Biochemist: A histidine on a helix stands out in this site on our target, a bacterial Sel1 repeat family protein.

The target sequence is MTPEQFGKQEALPAGTPPSLAAMWHDKQNDWKAAHEAAQDDDSRDGAWVHAYLHRKEGDIGNAHYWYARAGKEPYAGSLDEEWCSITAVLLNR

The starting antibody Fv is VH: QVQLVQSGAEVKKPGSSVKVSCKASGGFSDELYVSWVRQAPGQGLEYLGWITLAILKAKYNEKFKGRVTITADKSTSTAYMELSSLRSEDTAVYYCARWHVVESPEYSKDYWGQGTMVTVSS VL: DVVMTQSPLSLPVTLGQPASISCRSSQSLLAGNGTNLLYWFQQRPGQSPRRLIYKASNRASGVPDRFSGSGSGTDFTLKISRVEAEDVGVYYCMQDLRAPHTFGQGTKLEIK

Structure prediction before any mutation:
């Protein structure tokens, strides 16, 4: 399943991991639901999605904090490119 | 070519509100955010907050204790800043500025409005 | 709040001579990846500010190469290699590491 196909789903499948669910909510333009789902995930993947969501809201300092917690470099490309990149990794887990 | 044009100067009484508009001639995209900065006469720059156009979510300088509201309308390419419960110390020039999320040489130029003088007096 | 302190506050310079402006932050501006979230702005008389330098050392598009930024952590410098008449104005540093984003007091550059 590609990130594009995932983002176009009308509903999340049962058992979707919280970090991947956050990316789906973000694609539905529901940042609050995305952030809540990422907050509930204490893993490195949760921190990674958390960082992306803070970059998307323009809170760059906080985004860098969460990238460091995820063990990731801050993303340098567009928001759409980052969404695709993270989602592709999470779909392949 | 991008230009930001702000609404005209305003004279307000203490306790009232002001809403300043900022229209972008180059349009709005989801890769932008708009900041609001003020400058009291003879003083430096002070940050009020920003709005990201991807999610239309605003973040604020807590110094203003919820008196500031920042919004945007993508269909008109216009951002707004409203400051309520005005006091004399809110007398300043208010600037909007447009910034790109991607900080690379291609997107490194910012764009600022011309400023809007807001005078708060009895 | 992160306090940004500029020095000097007033800088008279002879045309064609170098100028140097210092900025110190109350906290390190190094992000987790080693990037310094420090910016420089210029405000010419009667005009809106414009960005000169982003991330401590990168010139913004359209900024002449006589402007350069340096420094890391808490200490940063803006240099103008040869001051021109159009460089008259006020220069501000700004940090973007911690909300609220805060500016230095400004350095007024004047031609002697």
């Amino acid at each position: 399943m590609t990130p594009e196909q995932f983002g176009k789903q009308e509903a999340l499948p049962a058992g979707t991991p919280p970090s991947l669910a956050a990316m789906w909510h973000d694609k539905q333009n529901d940042w609050k639901a995305a952030h809540e789902a990422a907050q509930d995930d204490d893993s490195r993947d949760g921190a990674w999605v958390h960082a992306y969501l803070h970059r998307k809201e323009g809170d760059i300092g906080n985004a860098h904090y969460w990238y460091a917690r995820a063990g990731k470099e801050p993303y340098a490309g567009s928001l759409d490119e980052e969404w695709c990149s993270i989602t592709a990794v999470l779909l392949n887990r | 070519q991008v230009q930001l044009v702000q609404s005209g100067a305003e004279v307000k009484k203490p306790g009232s509100s002001v809403k300043v508009s900022c229209k972008a001639s180059g349009g709005f995209s989801d890769e932008l955010y708009v900041s609001w900065v003020r400058q009291a006469p003879g003083q430096g720059l002070e940050y009020l907050g920003w709005i990201t156009l991807a999610i239309l979510k605003a973040k604020y300088n807590e110094k203003f204790k919820g008196r500031v509201t920042i919004t945007a309308d993508k269909s008109t390419s216009t951002a707004y800043m409203e400051l309520s419960s005005l006091r004399s110390e809110d007398t300043a020039v208010y600037y909007c500025a447009r910034w790109h999320v991607v900080e690379s040489p291609e997107y490194s130029k910012d764009y600022w409005g011309q400023g809007t003088m807001v005078t708060v007096s009895s | 709040d992160v306090v940004m302190t500029q020095s000097p506050l007033s800088l008279p310079v002879t045309l064609g001579q170098p100028a140097s402006i210092s900025c110190r932050s109350s906290q390190s501006l190094l992000a987790g990846n080693g990037t310094n979230l420090l910016y420089w702005f210029q405000q010419r008389p009667g005009q809106s500010p414009r960005r000169l330098i982003y991330k401590a050392s990168n010139r913004a598009s359209g900024v002449p190469d006589r402007f350069s930024g340096s420094g890391s952590g808490t200490d940063f410098t803006l240099k103008i290699s040869r001051v021109e008449a159009e460089d008259v104005g006020v220069y501000y540093c700004m940090q973007d590491l911690r909300a609220p984003h805060t500016f230095g007091q400004g350095t007024k550059l004047e031609i002697k």

Structural biologist: None of these antibodies has been made or assayed; structures and outcomes alike are predictions. Numbering is sequential along each chain, with H: marking heavy-chain residues, L: light-chain residues, and no prefix the target's.

Biochemist: What does the first round, H:Trp50Asn in CDR-H2, do?

Structural biologist: It makes binding less likely, by the model. The tryptophan lies against Gly58 and hydrogen-bonds to the Glu57 backbone. The variant has no reliable pose, but asparagine probably covers that backbone less well than a broad ring.

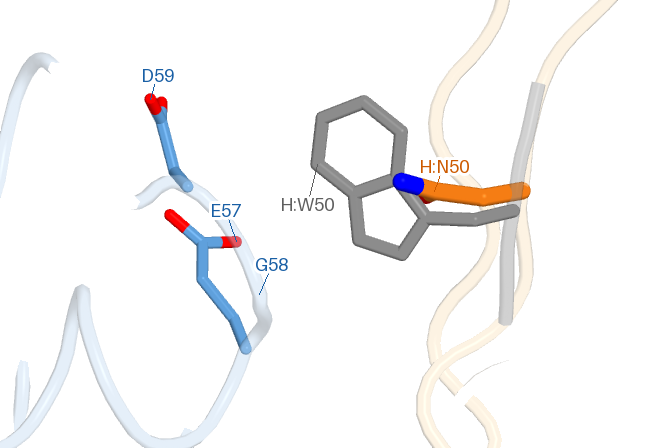
H:Trp50Asn is shown with the old side chain gray, the new one orange, and target residues Glu57, Gly58 and Asp59 blue. Dashes in these pictures mark polar contacts in a single prediction; the discussion ignores those that don't recur across predictions.

Biochemist: And L:Ala31Phe, in CDR-L1?

Structural biologist: The model rates it less likely to bind. Alanine rests against His64, where phenylalanine may be too bulky, though its placement is uncertain.

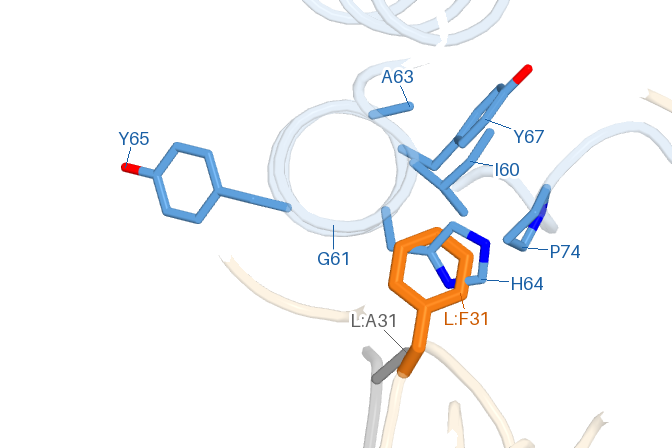
L:Ala31Phe is overlaid on the earlier pose near Ile60, His64 and Tyr67.

Biochemist: What about H:Thr52Ile + H:Val102Pro?

Structural biologist: Binding is predicted to be less likely. The CDR-H2 threonine touches Glu57, and the CDR-H3 valine touches Gly77. No dependable pose emerges; either losing a hydroxyl or constraining the loop could be responsible.

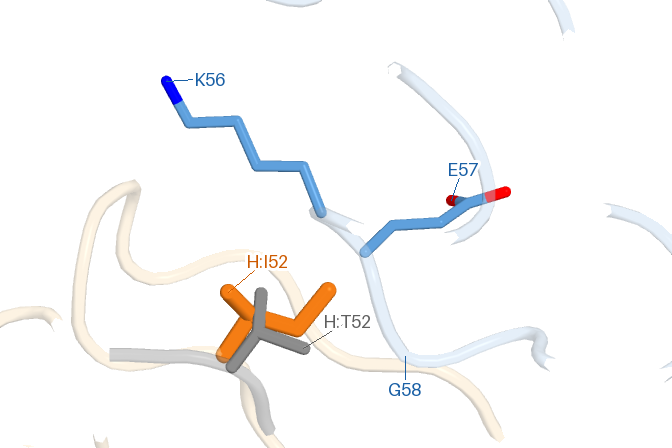
H:Thr52Ile is overlaid on the earlier pose beside Lys56, Glu57 and Gly58.

Biochemist: How does H:Thr52Ile + H:Val102Ile + L:Asn33Val fare?

Structural biologist: It is less likely to bind, by the model. The original residues meet Glu57, Gly77 and Pro74 respectively. All three become greasier, but without a trustworthy pose I cannot single one out.

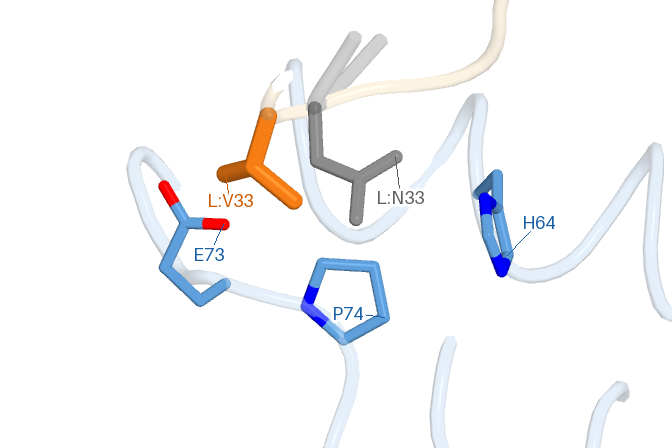
L:Asn33Val is overlaid on the earlier pose near His64, Glu73 and Pro74.

Biochemist: What happens with H:Lys57Phe, in CDR-H2?

Structural biologist: The predicted chance of binding falls. Lysine leans on Trp31 and forms a salt bridge with Glu57. The new arrangement is unresolved, but phenylalanine cannot supply that charge.

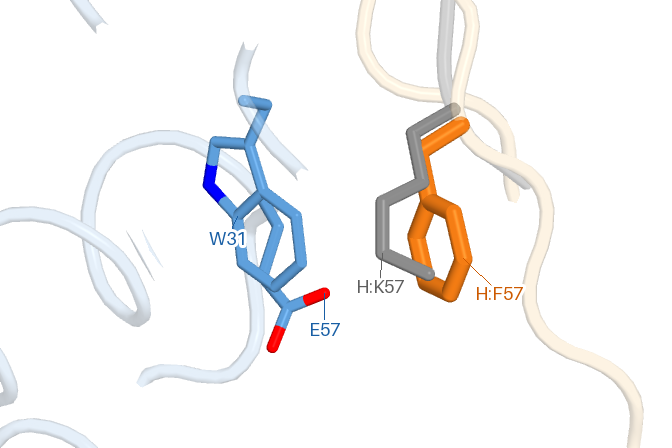
H:Lys57Phe is overlaid on the earlier pose beside Trp31 and Glu57.

Biochemist: And H:Thr52Lys + L:Gly32Met?

Structural biologist: That pair is modelled as less likely to bind. The threonine sits against Glu57, while the CDR-L1 glycine grazes His64 and Ala68. Long side chains might crowd either spot, though there is no firm pose to check.

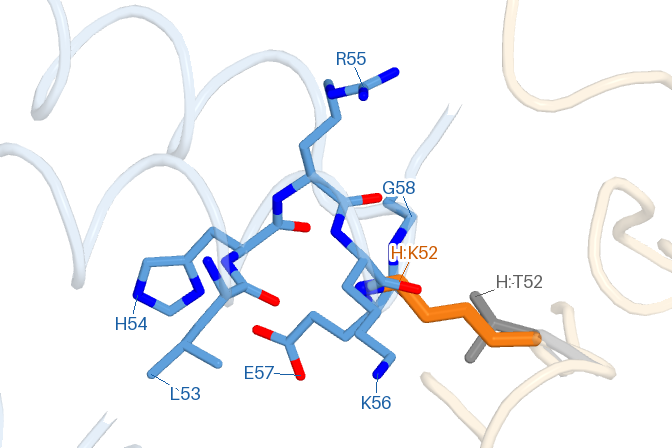
H:Thr52Lys is overlaid on the earlier pose near Lys56, Glu57 and Gly58.

Biochemist: What does H:Glu31Asp do in CDR-H1?

Structural biologist: It makes binding more likely, by the model, and gives us a new working design. Aspartate keeps the Ser78 contact and the hydrogen bond to the Leu79 backbone, while giving up packing against Leu79. Its charge no longer sits close to Asp80, so the shorter side chain probably eases repulsion.

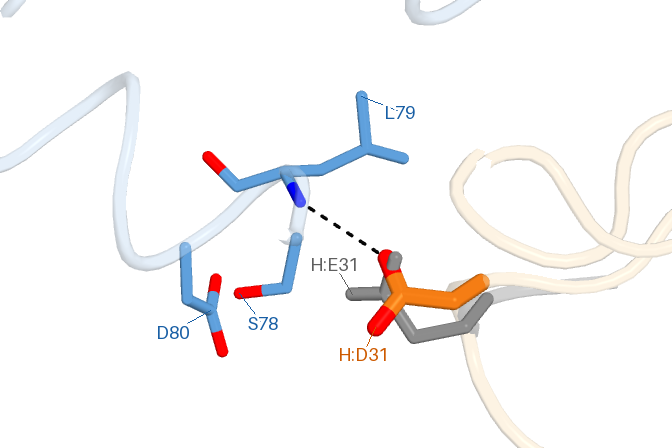
H:Glu31Asp appears beside Ser78, Leu79 and Asp80.

Biochemist: From there, H:Asp31Val + H:Thr52Tyr?

Structural biologist: Binding becomes far less likely in the prediction, with no settled pose. Valine offers no polar side chain to the Leu79 backbone, and tyrosine may crowd Glu57, where threonine fits. Either could matter.

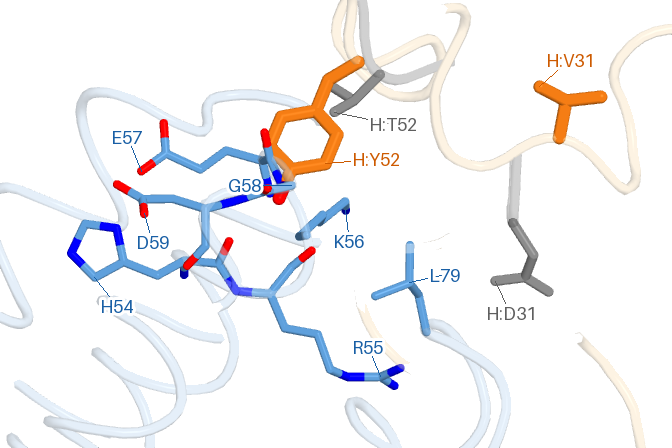
H:Asp31Val + H:Thr52Tyr is overlaid on the earlier pose near Lys56, Glu57 and Leu79.

Biochemist: How about H:Val102Asn?

Structural biologist: This one is more likely to bind, by the model, and is kept. Asparagine touches Gly77 just as valine does. Elsewhere H:Tyr33 gains contact with Gly58, and L:Asn33 leaves Pro74. An amide may suit this target loop, but the contacts give no clear explanation.

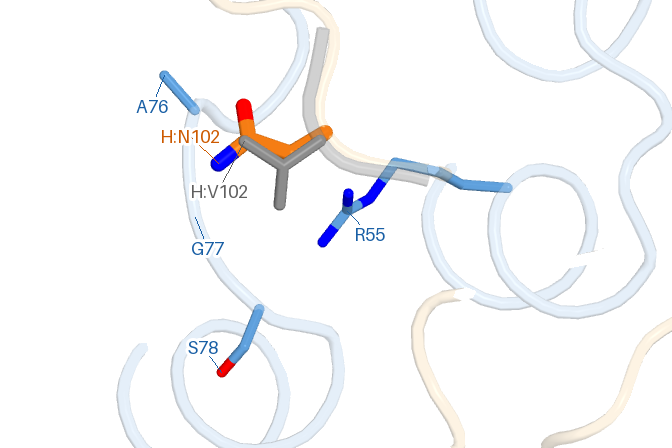
H:Val102Asn appears near Ala76, Gly77 and Ser78.

Biochemist: What comes of H:Asp31His + H:Trp50Leu + L:Leu37Asn?

Structural biologist: The modelled likelihood of binding drops sharply. These mutations replace hydrogen-bond partners of the Leu79 and Glu57 backbones, plus a CDR-L1 leucine lying against Ile60. The variant cannot be placed reliably, and the three effects are inseparable.

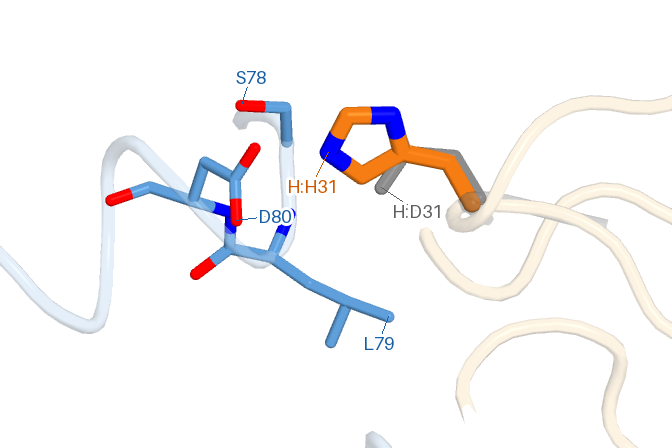
H:Asp31His is overlaid on the earlier pose beside Ser78, Leu79 and Asp80.

Biochemist: And H:Tyr33Ser + H:Val101Lys?

Structural biologist: Far less likely to bind, the model says. Serine in CDR-H1 loses the ring's contact with Gly58. Lysine in CDR-H3 preserves the main-chain hydrogen bond to Arg55 but loses valine's packing against Leu79. L:Asn33 regains Pro74, apparently too little compensation.

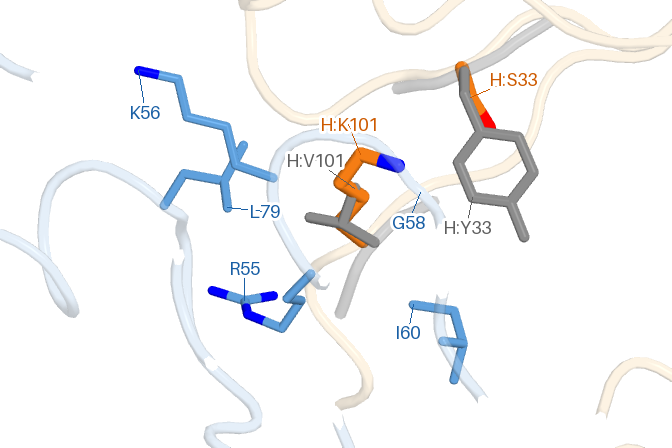
H:Tyr33Ser + H:Val101Lys is shown with Arg55, Gly58 and Leu79.

Biochemist: What does L:Ala31Asn do?

Structural biologist: It lowers the predicted likelihood of binding. Asparagine adds a hydrogen bond to the existing His64 contact, but L:Asn33 loses its own bond and packing there, and H:Tyr33 loses Gly58. The two asparagines may compete for one histidine.

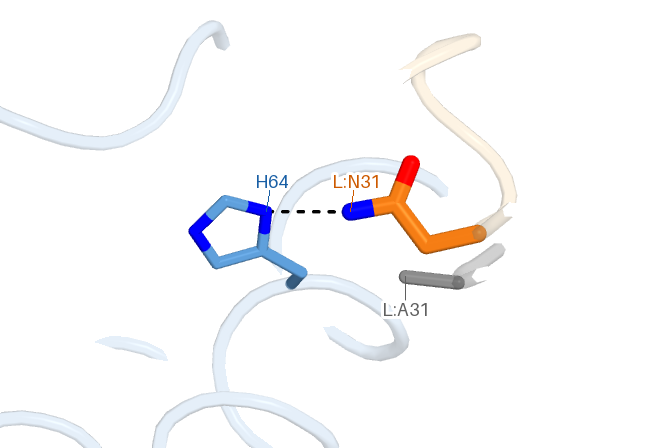
L:Ala31Asn appears beside His64.

Biochemist: And its neighbour, L:Asn33Asp?

Structural biologist: The model finds it much less likely to bind. Both side chains touch and hydrogen-bond to His64. Elsewhere H:Asn102 gains a bond to the Ala76 backbone, while H:Val101 loses its bond to Arg55. That exchange hardly explains so large a drop.

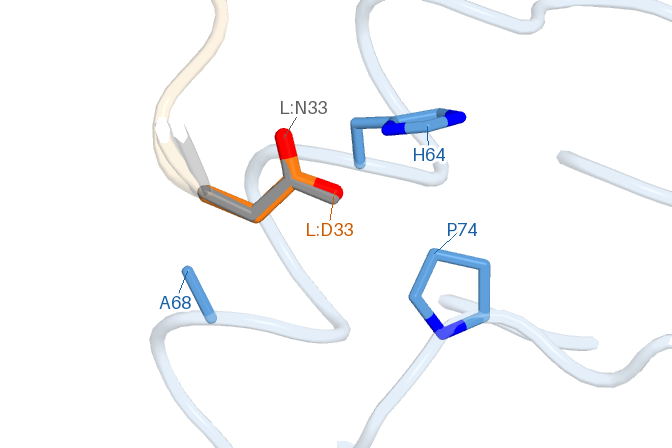
L:Asn33Asp is shown with His64, Ala68 and Pro74.

Biochemist: What about H:Ala54Ser + L:Asp96Met + L:Ala99Pro?

Structural biologist: Together they make binding more likely, by the model, and all join the working design. Serine in CDR-H2 keeps alanine's Lys56 contact and adds a hydrogen bond to that residue's backbone. In CDR-L3, methionine settles against hydrophobic Ile60, which aspartate only brushes, and proline skims Asp59, where alanine has no lasting contact. H:Trp99 also reaches Ile60, and H:Glu103 reaches His64. No single mutation can take the credit.

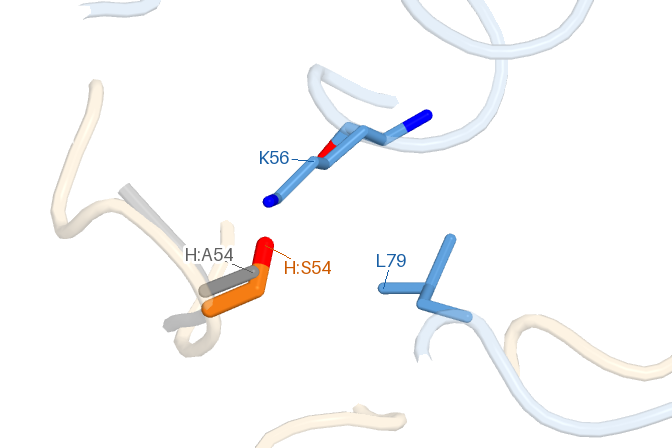
H:Ala54Ser appears with Lys56 and Leu79.

Biochemist: How does H:Trp50Tyr + L:Leu37Ile compare?

Structural biologist: It is predicted to be less likely to bind. Tyrosine retains tryptophan's contacts and adds a bond to the Gly58 backbone, while isoleucine touches His64 as well as Ile60. However, H:Tyr33 and H:Trp99 lose Ile60, and H:Lys57 loses Trp31. That lost packing may outweigh the gains.

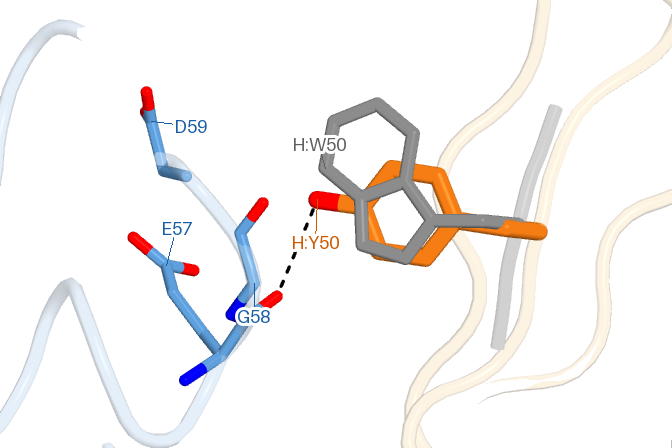
H:Trp50Tyr is shown beside Glu57, Gly58 and Asp59.

Biochemist: And the round with H:Trp99Arg + L:Asn33Asp?

Structural biologist: The computed chance of binding rises, so both carry forward. Arginine in CDR-H3 only grazes Gly58 and Ile60, whereas tryptophan packs against Ile60. Aspartate preserves the His64 interactions. H:Thr52 gains hydrogen bonds to the Lys56 and Glu57 backbones, while packing is lost between H:Tyr33 and Ile60 and between H:Ser54 and Lys56. Since this aspartate alone fares badly in an earlier background, its effect seems to depend on context; perhaps arginine offsets its charge.

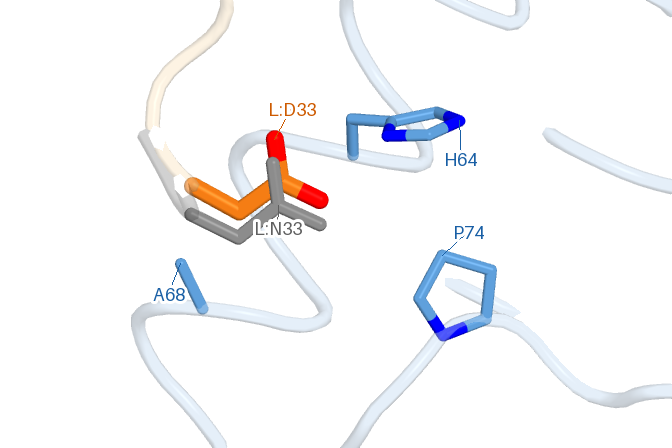
L:Asn33Asp appears near His64, Ala68 and Pro74.

Biochemist: What happens with H:Asp31Tyr + L:Pro99Asn?

Structural biologist: Binding is far less likely, by the model. Tyrosine still touches Ser78 but loses the Leu79 backbone bond, while asparagine, like proline, only skims Asp59. H:Lys59 gains a salt bridge with Asp59. The missing hydrogen bond is a plausible cause, though neither mutation is isolated.

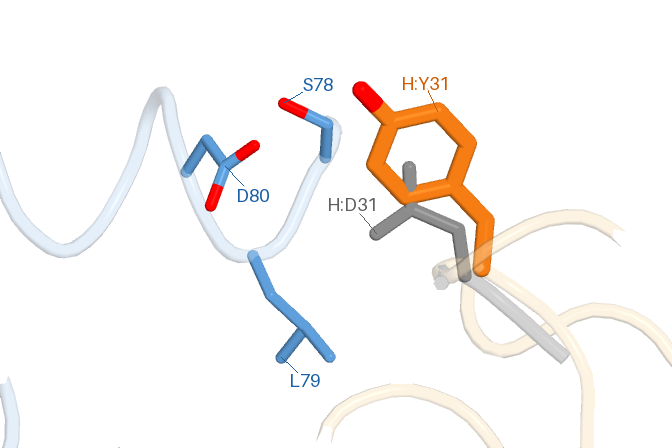
H:Asp31Tyr is shown with Ser78, Leu79 and Asp80.

Biochemist: Which design comes out best overall?

Structural biologist: The one carrying H:Glu31Asp + H:Ala54Ser + H:Trp99Arg + H:Val102Asn + L:Asn33Asp + L:Asp96Met + L:Ala99Pro. The model rates it far more likely to bind than the start and is confident of its interface.

Its sequence is VH: QVQLVQSGAEVKKPGSSVKVSCKASGGFSDDLYVSWVRQAPGQGLEYLGWITLSILKAKYNEKFKGRVTITADKSTSTAYMELSSLRSEDTAVYYCARRHVNESPEYSKDYWGQGTMVTVSS VL: DVVMTQSPLSLPVTLGQPASISCRSSQSLLAGDGTNLLYWFQQRPGQSPRRLIYKASNRASGVPDRFSGSGSGTDFTLKISRVEAEDVGVYYCMQMLRPPHTFGQGTKLEIK

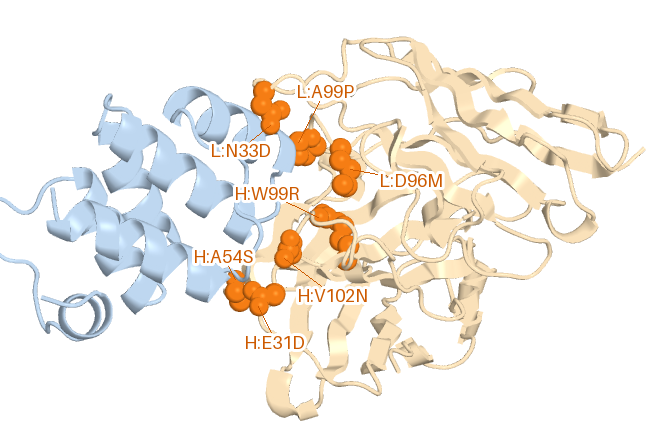
The whole final complex shows the target pale blue, the binder pale orange, and side chains differing from the start as orange spheres.

Biochemist: So what does this target want from a binder?

Structural biologist: The predictions favor hydrogen bonds to the backbone from Arg55 to Glu57, supplied by H:Tyr33, H:Trp50 and the small H:Thr52, with both rings covering Gly58. Positive charges at H:Lys57 and H:Lys59 pair with Glu57. Beside Leu79, they favor the short H:Asp31, with the polar H:Asn102 near Ala76. Hydrophobic side chains meet hydrophobic partners: H:Ile55 on Trp31, H:Val101 on Leu79, and L:Leu37 and L:Met96 on Ile60. His64 takes a small neighbour, L:Ala31, and hydrogen bonds from H:Glu103 and L:Asp33.

They disfavor enlarging L:Ala31, stripping the ring from H:Trp50, swapping H:Lys57 for an aromatic, or assuming L:Asn33Asp helps alone. Bulk at H:Thr52 also looks unfavorable, though that evidence comes only from combined mutations.